Client: The target is a bacterial peroxidase, and the binder is a small helical protein.
Target sequence: MSDVQQGILTPIDTAARYLTFTISNDGNVAAALAALREIVDGRDTVVGFGHALAAHLGHPVPGLTEFPAFAVKDRTLPATPADVWVWLRGGDRGEIVLRARAIERALAPAFALQDAVDGFRYSNDRDLSGYEDGTENPEGDDAVAAAIVMGQGAGLDGASFVAVQQWLHDFDQMERIPSGDMDNIIGRRRSDNEELDDAPEFAHVKRTAQESFEPEAFMLRRSSPWSDARRAGLYFVAFGSSFRAFDVQMRRMSGAEDGIVDGLFRFTRPLTGAYFWCPPMKGGKLDLSALGL
Starting binder, the first parent sequence: GREERFALLLAAVARAVRGFPARQVRFERFKERYRDKLERLERRLRDAGGREAEAIAKKMKYIRQRGRSVVRIHAEKVEKLQREAAAQ

Predicted starting complex, target first:
Amino acid sequence: MSDVQQGILTPIDTAARYLTFTISNDGNVAAALAALREIVDGRDTVVGFGHALAAHLGHPVPGLTEFPAFAVKDRTLPATPADVWVWLRGGDRGEIVLRARAIERALAPAFALQDAVDGFRYSNDRDLSGYEDGTENPEGDDAVAAAIVMGQGAGLDGASFVAVQQWLHDFDQMERIPSGDMDNIIGRRRSDNEELDDAPEFAHVKRTAQESFEPEAFMLRRSSPWSDARRAGLYFVAFGSSFRAFDVQMRRMSGAEDGIVDGLFRFTRPLTGAYFWCPPMKGGKLDLSALGL
Amino acid sequence: GREERFALLLAAVARAVRGFPARQVRFERFKERYRDKLERLERRLRDAGGREAEAIAKKMKYIRQRGRSVVRIHAEKVEKLQREAAAQ
Repeated sequence: MSDVQQGILTPIDTAARYLTFTISNDGNVAAALAALREIVDGRDTVVGFGHALAAHLGHPVPGLTEFPAFAVKDRTLPATPADVWVWLRGGDRGEIVLRARAIERALAPAFALQDAVDGFRYSNDRDLSGYEDGTENPEGDDAVAAAIVMGQGAGLDGASFVAVQQWLHDFDQMERIPSGDMDNIIGRRRSDNEELDDAPEFAHVKRTAQESFEPEAFMLRRSSPWSDARRAGLYFVAFGSSFRAFDVQMRRMSGAEDGIVDGLFRFTRPLTGAYFWCPPMKGGKLDLSALGL
Repeated sequence: GREERFALLLAAVARAVRGFPARQVRFERFKERYRDKLERLERRLRDAGGREAEAIAKKMKYIRQRGRSVVRIHAEKVEKLQREAAAQ
């Protein structure tokens, strides 16, 4: 009987759908969340809640805040808060479609669907840029330590904080960038995933090296490629025992720490940005007691 | 070669962090986790064949490669502390 949404600790599946919802009728919120609780297992369907929803319920969650106003040079990165985030996991896209309809129906009395994104796996867990993704992801006990809240008491222990960003890749720009320059942007060779010894300071591996922060900034990534009819990129998902690891890494990537902007911004950009709190599990269902439910 | 150079860097950082207790704790924790990860994979590799053995070998390569980078990070952090202490 784990008090954790086990889908957080499970490697990504071959298919995914990500849903965000906002309050449309605040008189029905408790009833809609009760209905959601009855159909979510925390394994095949992972759920998180936004700061504004917790505040609306009168039960702010310690550590749950709004997504910050990050800036790259003179442009603000998107902050696109939502009230409910749902990650549907599986290997059967048809089943995911039907499960998403059931979730939307359960939430409909109080929540409107804001966005839906289809995710998938590519070529042995490569990003659509061709570089391997998740090479430095913590495993086993290290994954639990990075992602799961412990020592905060009943209703909070077993929870996780998640930062979510839908990144849009510029494939034409990637084609224009010479292969060696792409390797320098990432800090690894595409062909064999070897980390470069002489990578430039803007290399993504260097900007986000978890051990290079004080204190260290470990997080558990569960990102997937996404596409629609015309666009594609990476749906970034990072779980932590707080938002700190994501916050300090994004600040460094943006150049706020030292003026050096992460090379990723040369070919990709976020379209969204949101923070959610993923409650613990109790008796096989979401434990919503921290929200007063 | 590379393995000898790594061992020398490990020893040098181990000596340097003795003057900085918080850094020493973090470096010793890294060394313990690094060793434990490789030992677990080495045990699995002894019983593995085919594709499983290839996957384990690839993972061990990544852990060693990352270990070199992490030791350099610890070296940089302790060098900064040494410079700050000397400037007082």
The structures and binding effects discussed here are all estimated from computer models, and no experiment has tested them.
The first candidate is Arg26Leu/Ser69Phe. In the binder's second helix, Arg26 lies against the target's Glu216 and forms a salt bridge with it. In the third helix, Ser69 hydrogen-bonds to the target's Glu195. What does the pair do?

Consultant: It is strongly disfavored by the calculation, so the parent sequence stays. The model finds no trustworthy placement for this binder, so there are no new contacts to read. A likely reason is that both replacements are nonpolar, while the target residues they face are acidic.

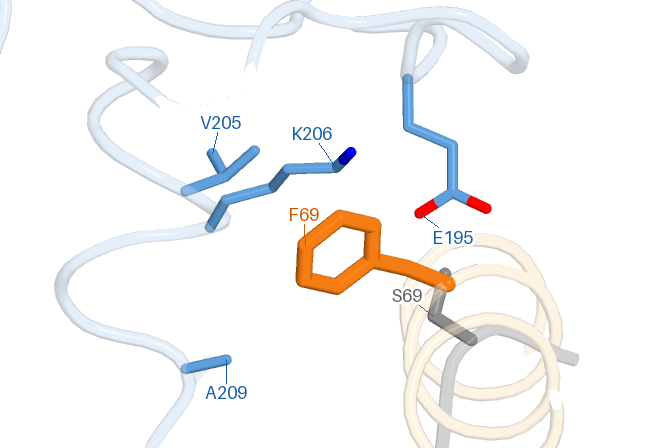
Close-up of Ser69Phe near target Glu195, Val205, Lys206 and Ala209, with the old side chain gray, the new one orange and the target blue. Only one of the repeated predictions is pictured each time, with dashes for its possible hydrogen bonds; the text follows the consensus of the predictions, so the two can differ.

Client: Next is Gln65His/Lys77Arg, both in the third helix. Gln65 hydrogen-bonds to the target's Arg188 and to the backbone of Glu195, and rests against Glu194 and Glu195. Lys77 reaches the backbone of target Glu211 and Phe213, touches Ser212 and Glu214, and pairs with Glu214's charge.

Consultant: Computed binding goes down sharply, and the parent sequence is kept. Again the modeled binder has no dependable position. Lys77Arg preserves the positive charge, so charge alone doesn't account for the drop, and the two mutations can't be separated.

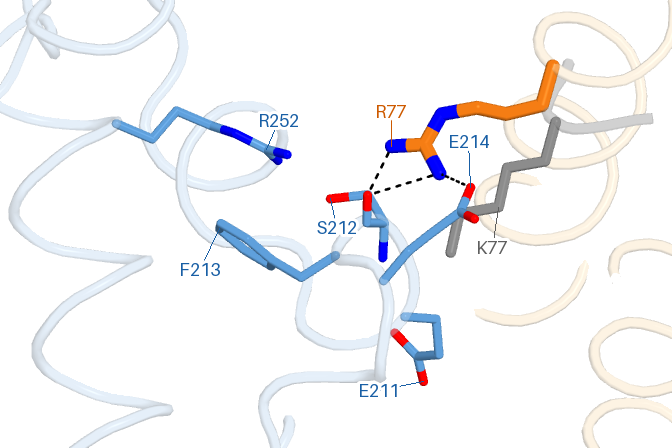
Close-up of Lys77Arg beside target Glu211, Ser212, Phe213, Glu214 and Arg252.

Client: Consider Arg23Gln/Glu52Asp/Tyr62Gln. Arg23, in helix two, has a salt bridge with the target's Glu214. Glu52 has no lasting contact. Tyr62, in helix three, hydrogen-bonds to target Glu132 and Asn193 and lies against Thr135 and Asn193.

Consultant: This candidate comes out ahead in the prediction and becomes the parent sequence. Gln23 only grazes Glu214, Asp52 still touches nothing steadily, and Gln62 hydrogen-bonds to the backbone of target Asp192. Several salt bridges and hydrogen bonds disappear, so the listed contacts don't explain the gain.

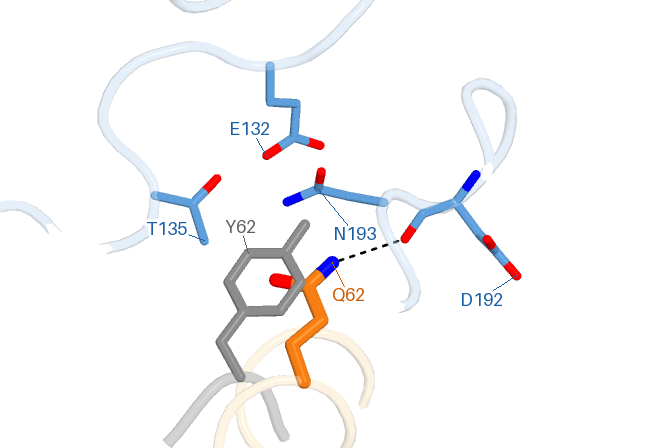
Close-up of Tyr62Gln near target Glu132, Thr135, Asp192 and Asn193.

Client: On that parent, take Arg26Leu/Gln65Arg/Arg72His. Arg26 now pairs with the target's Glu214 and lies against Pro215 and Glu216. Gln65 rests on target Glu194, and Arg72, also in helix three, just brushes Asp197.

Consultant: The trio comes out behind in the prediction, so it is dropped. Arg65 does gain a salt bridge with target Asp197 and hydrogen bonds to the backbone of Glu195 and Leu196. But Leu26 keeps only its contact with Glu216, and His72 holds nothing steadily. Losing the positive charge at position 26 may outweigh the gains at 65.

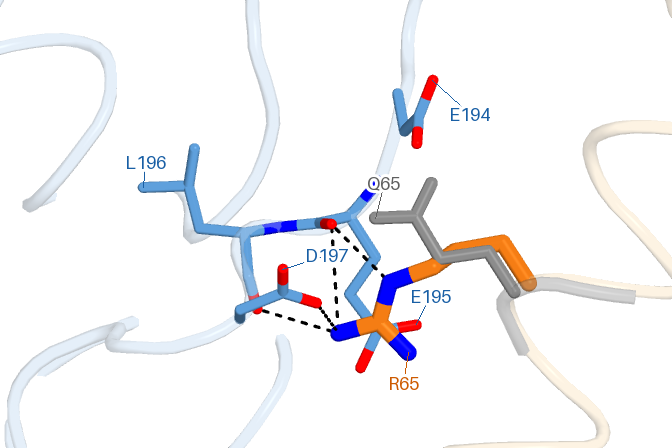
Close-up of Gln65Arg near target Glu194, Glu195, Leu196 and Asp197.

Client: What about Arg26Lys/Gln62Glu/Gln65Lys? Arg26 and Gln65 have the contacts just described, and Gln62 bonds to the backbone of target Asp192.

Consultant: Computed binding falls by a wide margin, and the parent sequence is unchanged. The model can't place this binder reliably. Glu62 puts a negative charge near the target's acidic Asp192, which may repel it, though the other two mutations could share the blame.

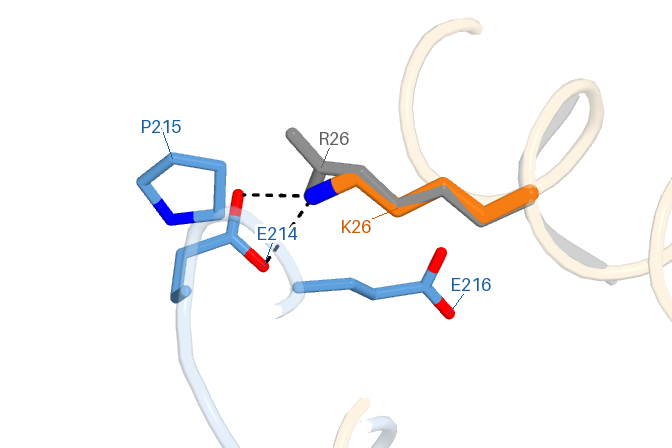
Close-up of Arg26Lys near target Glu214, Pro215 and Glu216.

Client: Then Glu3Arg/Ile73Leu. Glu3, in the first helix, has no steady partner. Ile73, in the third, lies against the target's Glu211 and Ser212.

Consultant: The calculation disfavors it, and the parent sequence stays. Arg3 still finds no partner, and Leu73 keeps Ser212 but loses Glu211. Elsewhere, Gln62 loses its bond to Asp192's backbone while Arg33 gains a salt bridge with Glu216. These mixed changes give no clear cause.

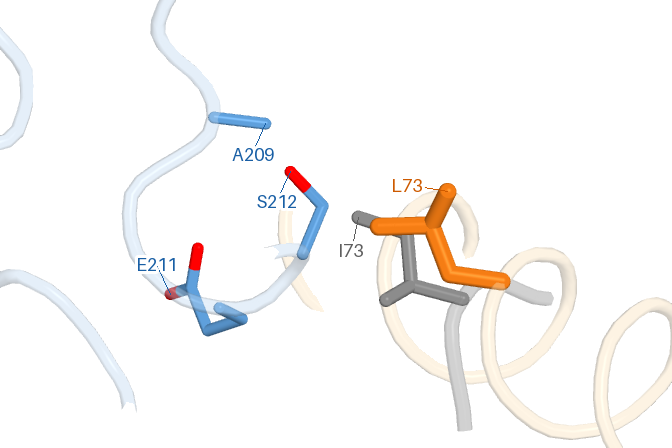
Close-up of Ile73Leu near target Ala209, Glu211 and Ser212.

Client: The next candidate is Arg33Trp/Lys61Val/Gln65Arg. Arg33, in helix two, lightly touches the target's Asp142 and Phe218. Lys61, in helix three, has a salt bridge with Glu194, and Gln65 rests on that same glutamate.

Consultant: Predicted binding drops heavily, and the mutations are not carried forward. No convincing arrangement emerges from the model. Val61 can't replace the lysine's charge opposite Glu194, a plausible contributor, but nothing here isolates it.

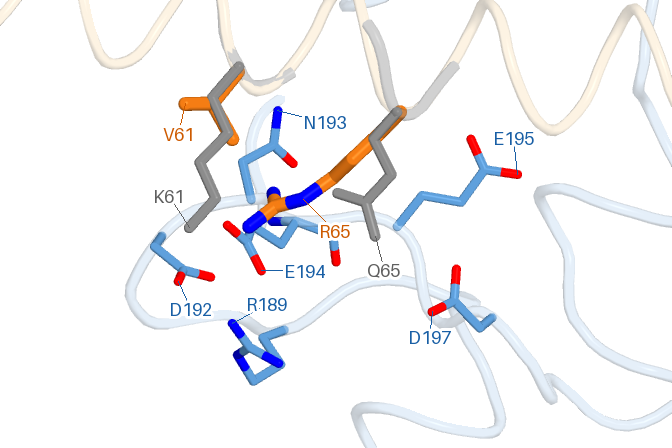
Close-up of Gln65Arg and Lys61Val, with the variant laid onto the earlier design's pose, near target Arg189, Asp192, Asn193, Glu194, Glu195 and Asp197.

Client: Now Arg40Lys/Lys77Ala. Arg40, in helix two, pairs with the target's Glu139. Lys77 bonds to the backbone of Glu211 and Phe213 and has a salt bridge with Glu214.

Consultant: This one is behind the parent sequence in the prediction, so the parent remains. Neither Lys40 nor Ala77 keeps a steady contact. Alanine is short and uncharged, so it probably can't do the lysine's work beside Glu214.

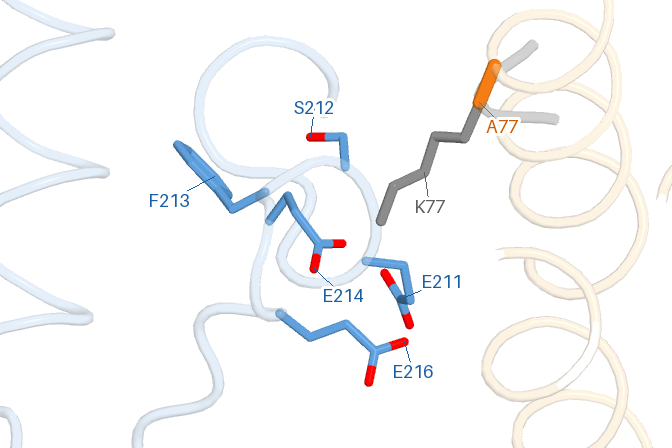
Close-up of Lys77Ala near target Glu211, Ser212, Phe213, Glu214 and Glu216.

Client: How does Phe30Gln/Gln62Asn fare? Phe30, in helix two, touches nothing steadily, and Gln62 bonds to Asp192's backbone on the target.

Consultant: Computed binding goes up, and this candidate becomes the parent sequence. The binder shifts in the model. Gln30 hydrogen-bonds to target Glu216 and to Glu211, including its backbone, while Asn62 rests against Thr135. A polar side chain at 30 probably suits these acidic neighbors better than an aromatic one, though the shift blurs the credit.

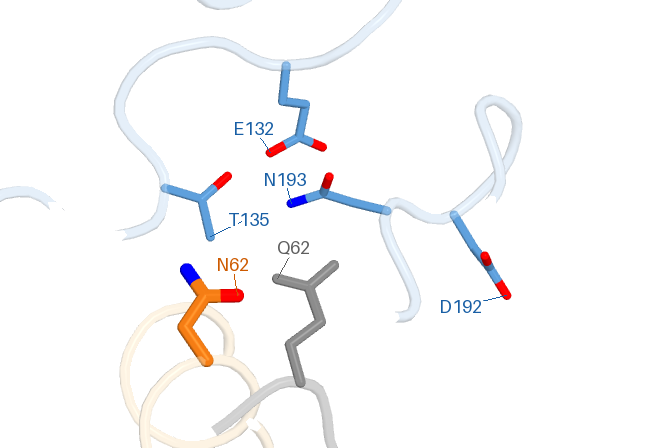
Close-up of Gln62Asn near target Glu132, Thr135, Asp192 and Asn193.

Client: From there, Arg33Thr/Glu76Asp. Arg33 now has a salt bridge with the target's Glu216. Glu76, in helix three, pairs with Lys206 but sits near the like-charged Glu201.

Consultant: The prediction is essentially level, so the parent sequence is retained. Thr33 loses its contact, while Asp76 keeps both the pairing and the unfavorable neighbor. The Arg33 salt bridge may therefore matter little, unless Glu76Asp offsets its loss.

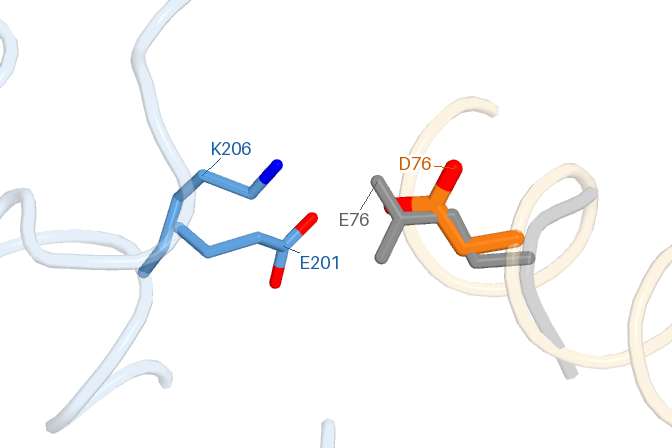
Close-up of Glu76Asp near target Glu201 and Lys206.

Client: And Arg72Glu/Glu76Asp? Arg72 now lies against the target's Asp197 and forms a salt bridge with it. Glu76 is as before.

Consultant: The calculation disfavors it strongly, and the parent sequence stands. Neither new residue holds a steady contact. Glu72 swaps a positive charge for a negative one beside Asp197, so repulsion is the likely reason. Glu76Asp also appeared in the level candidate, which makes it the weaker suspect.

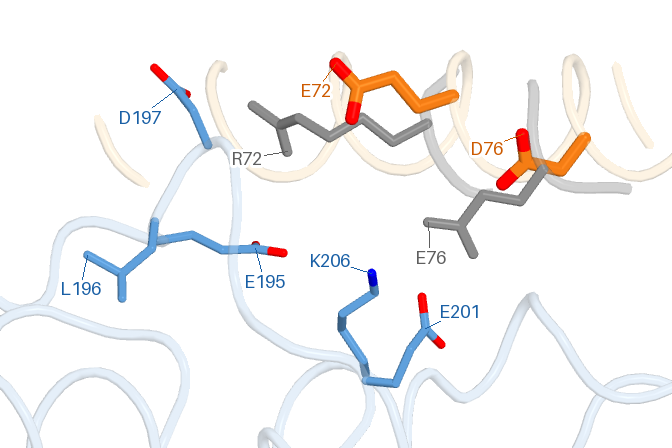
Close-up of Arg72Glu and Glu76Asp near target Glu195, Leu196, Asp197, Glu201 and Lys206.

Client: Try Arg68Met/Arg72Glu. Arg68, in helix three, has a salt bridge with the target's Glu194, and Arg72 has its contacts with Asp197.

Consultant: Well behind in the prediction, this candidate is set aside. Met68 has no steady contact, and Glu72 only skims Asp197. Both mutations remove positive charge facing acidic residues, which probably hurts, but their shares can't be divided.

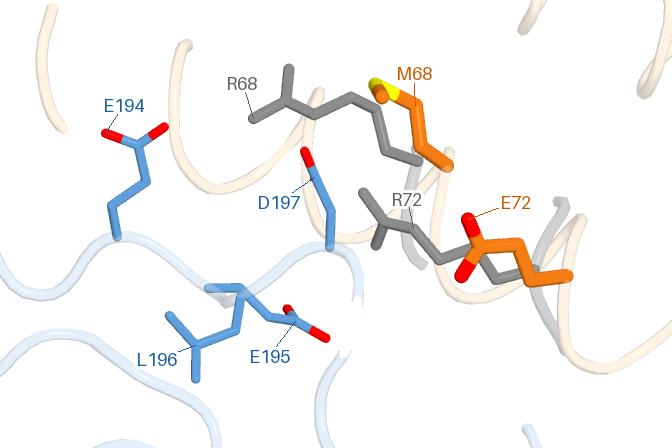
Close-up of Arg72Glu and Arg68Met near target Glu194, Glu195, Leu196 and Asp197.

Client: Next, Lys37Arg/Arg66Phe. Lys37, in helix two, pairs with the target's Asp142. Arg66, in helix three, lies against Glu136 and has salt bridges with Glu136, Glu195 and Glu211, despite sitting near the like-charged Arg188.

Consultant: Computed binding goes down by a large amount, leaving the parent sequence in place. Arg37 merely grazes Asn137 and Asp142. Phe66 still lies against Glu136 and Glu211, but it has no charge to offer them, a likely part of the loss.

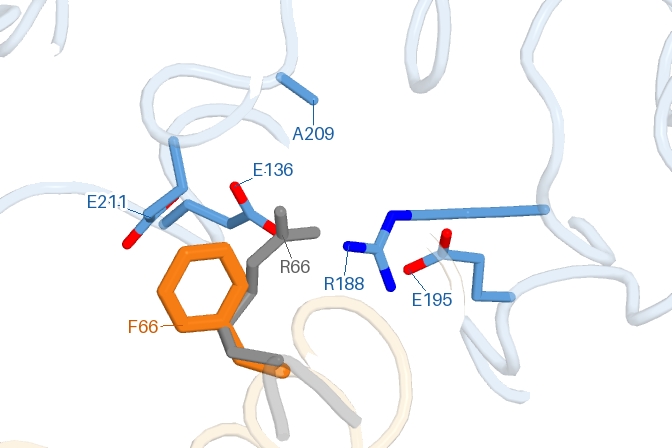
Close-up of Arg66Phe near target Glu136, Arg188, Glu195, Ala209 and Glu211.

Client: What of Ser69Arg/Ile73Leu? Ser69 hydrogen-bonds to the target's Glu195, and Ile73 lies against Glu211 and Ser212.

Consultant: The pair is favored by the calculation and becomes the parent sequence. Arg69 forms salt bridges with target Glu136, Glu195 and Glu211, although Arg188 is a like-charged neighbor. Leu73 keeps both of the isoleucine's contacts. The added positive charge among acidic residues is the likelier source of the gain, but the mutations weren't separated.

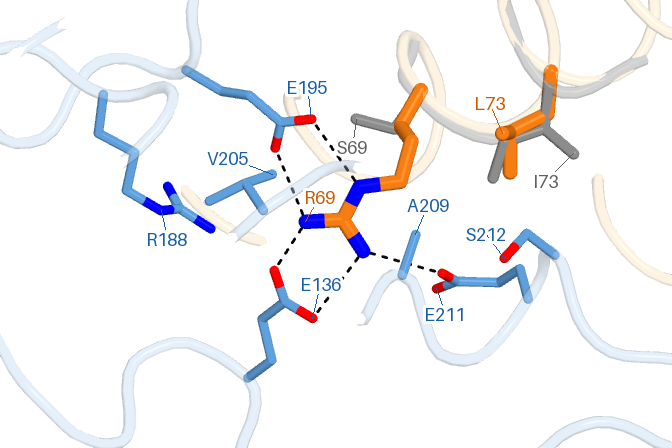
Close-up of Ser69Arg and Ile73Leu near target Glu136, Arg188, Glu195, Val205, Ala209, Glu211 and Ser212.

Client: On this parent, Arg33Lys/Arg66Tyr/Arg68Lys. Arg33 pairs with the target's Glu216 and touches Phe218. Arg66 pairs with Glu136 and Glu211 and bonds to Glu136's backbone. Arg68 pairs with Glu194.

Consultant: It lands far behind in the prediction, so the parent sequence is kept. Lys33 retains its salt bridge, Tyr66 bonds to Thr135's backbone and rests on Glu136, and Lys68 loses steady contact. Tyr66 lacks the arginine's charge, a probable factor among the three.

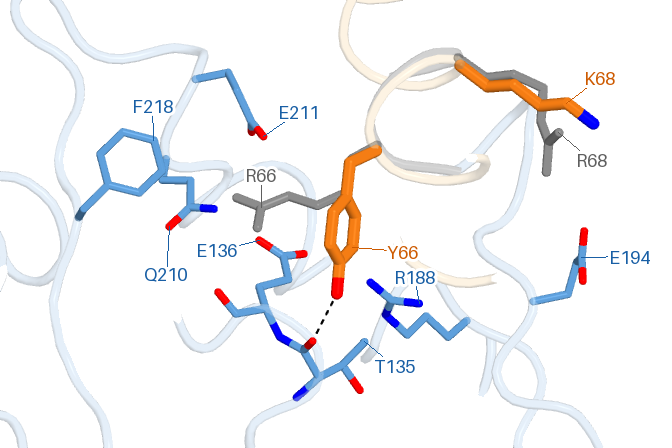
Close-up of Arg66Tyr and Arg68Lys near target Thr135, Glu136, Arg188, Glu194, Gln210, Glu211 and Phe218.

Client: Which sequence is best overall, and what does this target want from a binder?

Consultant: The best is the parent sequence that includes Ser69Arg/Ile73Leu, predicted to bind far better than the starting design.
Final binder: GREERFALLLAAVARAVRGFPAQQVRFERQKERYRDKLERLERRLRDAGGRDAEAIAKKMKNIRQRGRRVVRLHAEKVEKLQREAAAQ

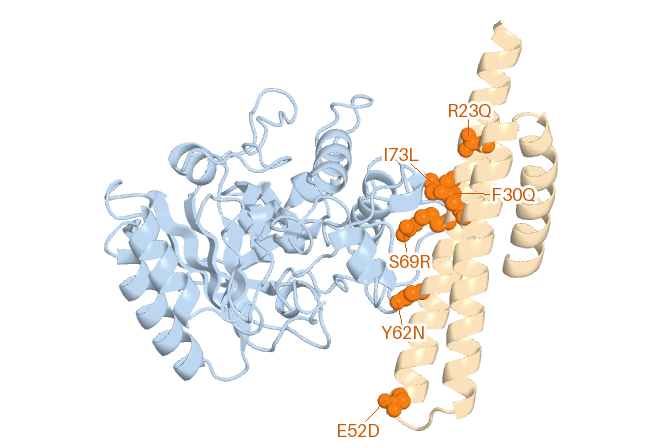
The whole final complex, with the target pale blue, the binder pale orange and the side chains that differ from the start as orange spheres.

The target presents a largely acidic surface, and the predictions favor meeting it with positive side chains on the binder's second and third helices. Arg66, Arg68, Arg69 and Arg72 carry much of the modeled interface, with Arg26, Lys61 and Lys77 in support. Uncharged replacements at 26, 61, 66, 68 and 77 appear only in losing candidates, as does glutamate at 72. Keeping the charge isn't always enough: candidates with lysine at 26 or 68, or arginine at 77, also lose, though always alongside other mutations.

Polar residues suit some places. Glutamine at 30 and asparagine at 62 arrive together in a favored candidate, and every replacement of Gln65 sits in a losing one. Position 33 looks more forgiving, since threonine there is part of a level result. Leucine at 73 appears on both sides, so its own effect stays open. The main things to avoid are negative charge facing the target's acidic patches and nonpolar side chains where a charged partner is waiting.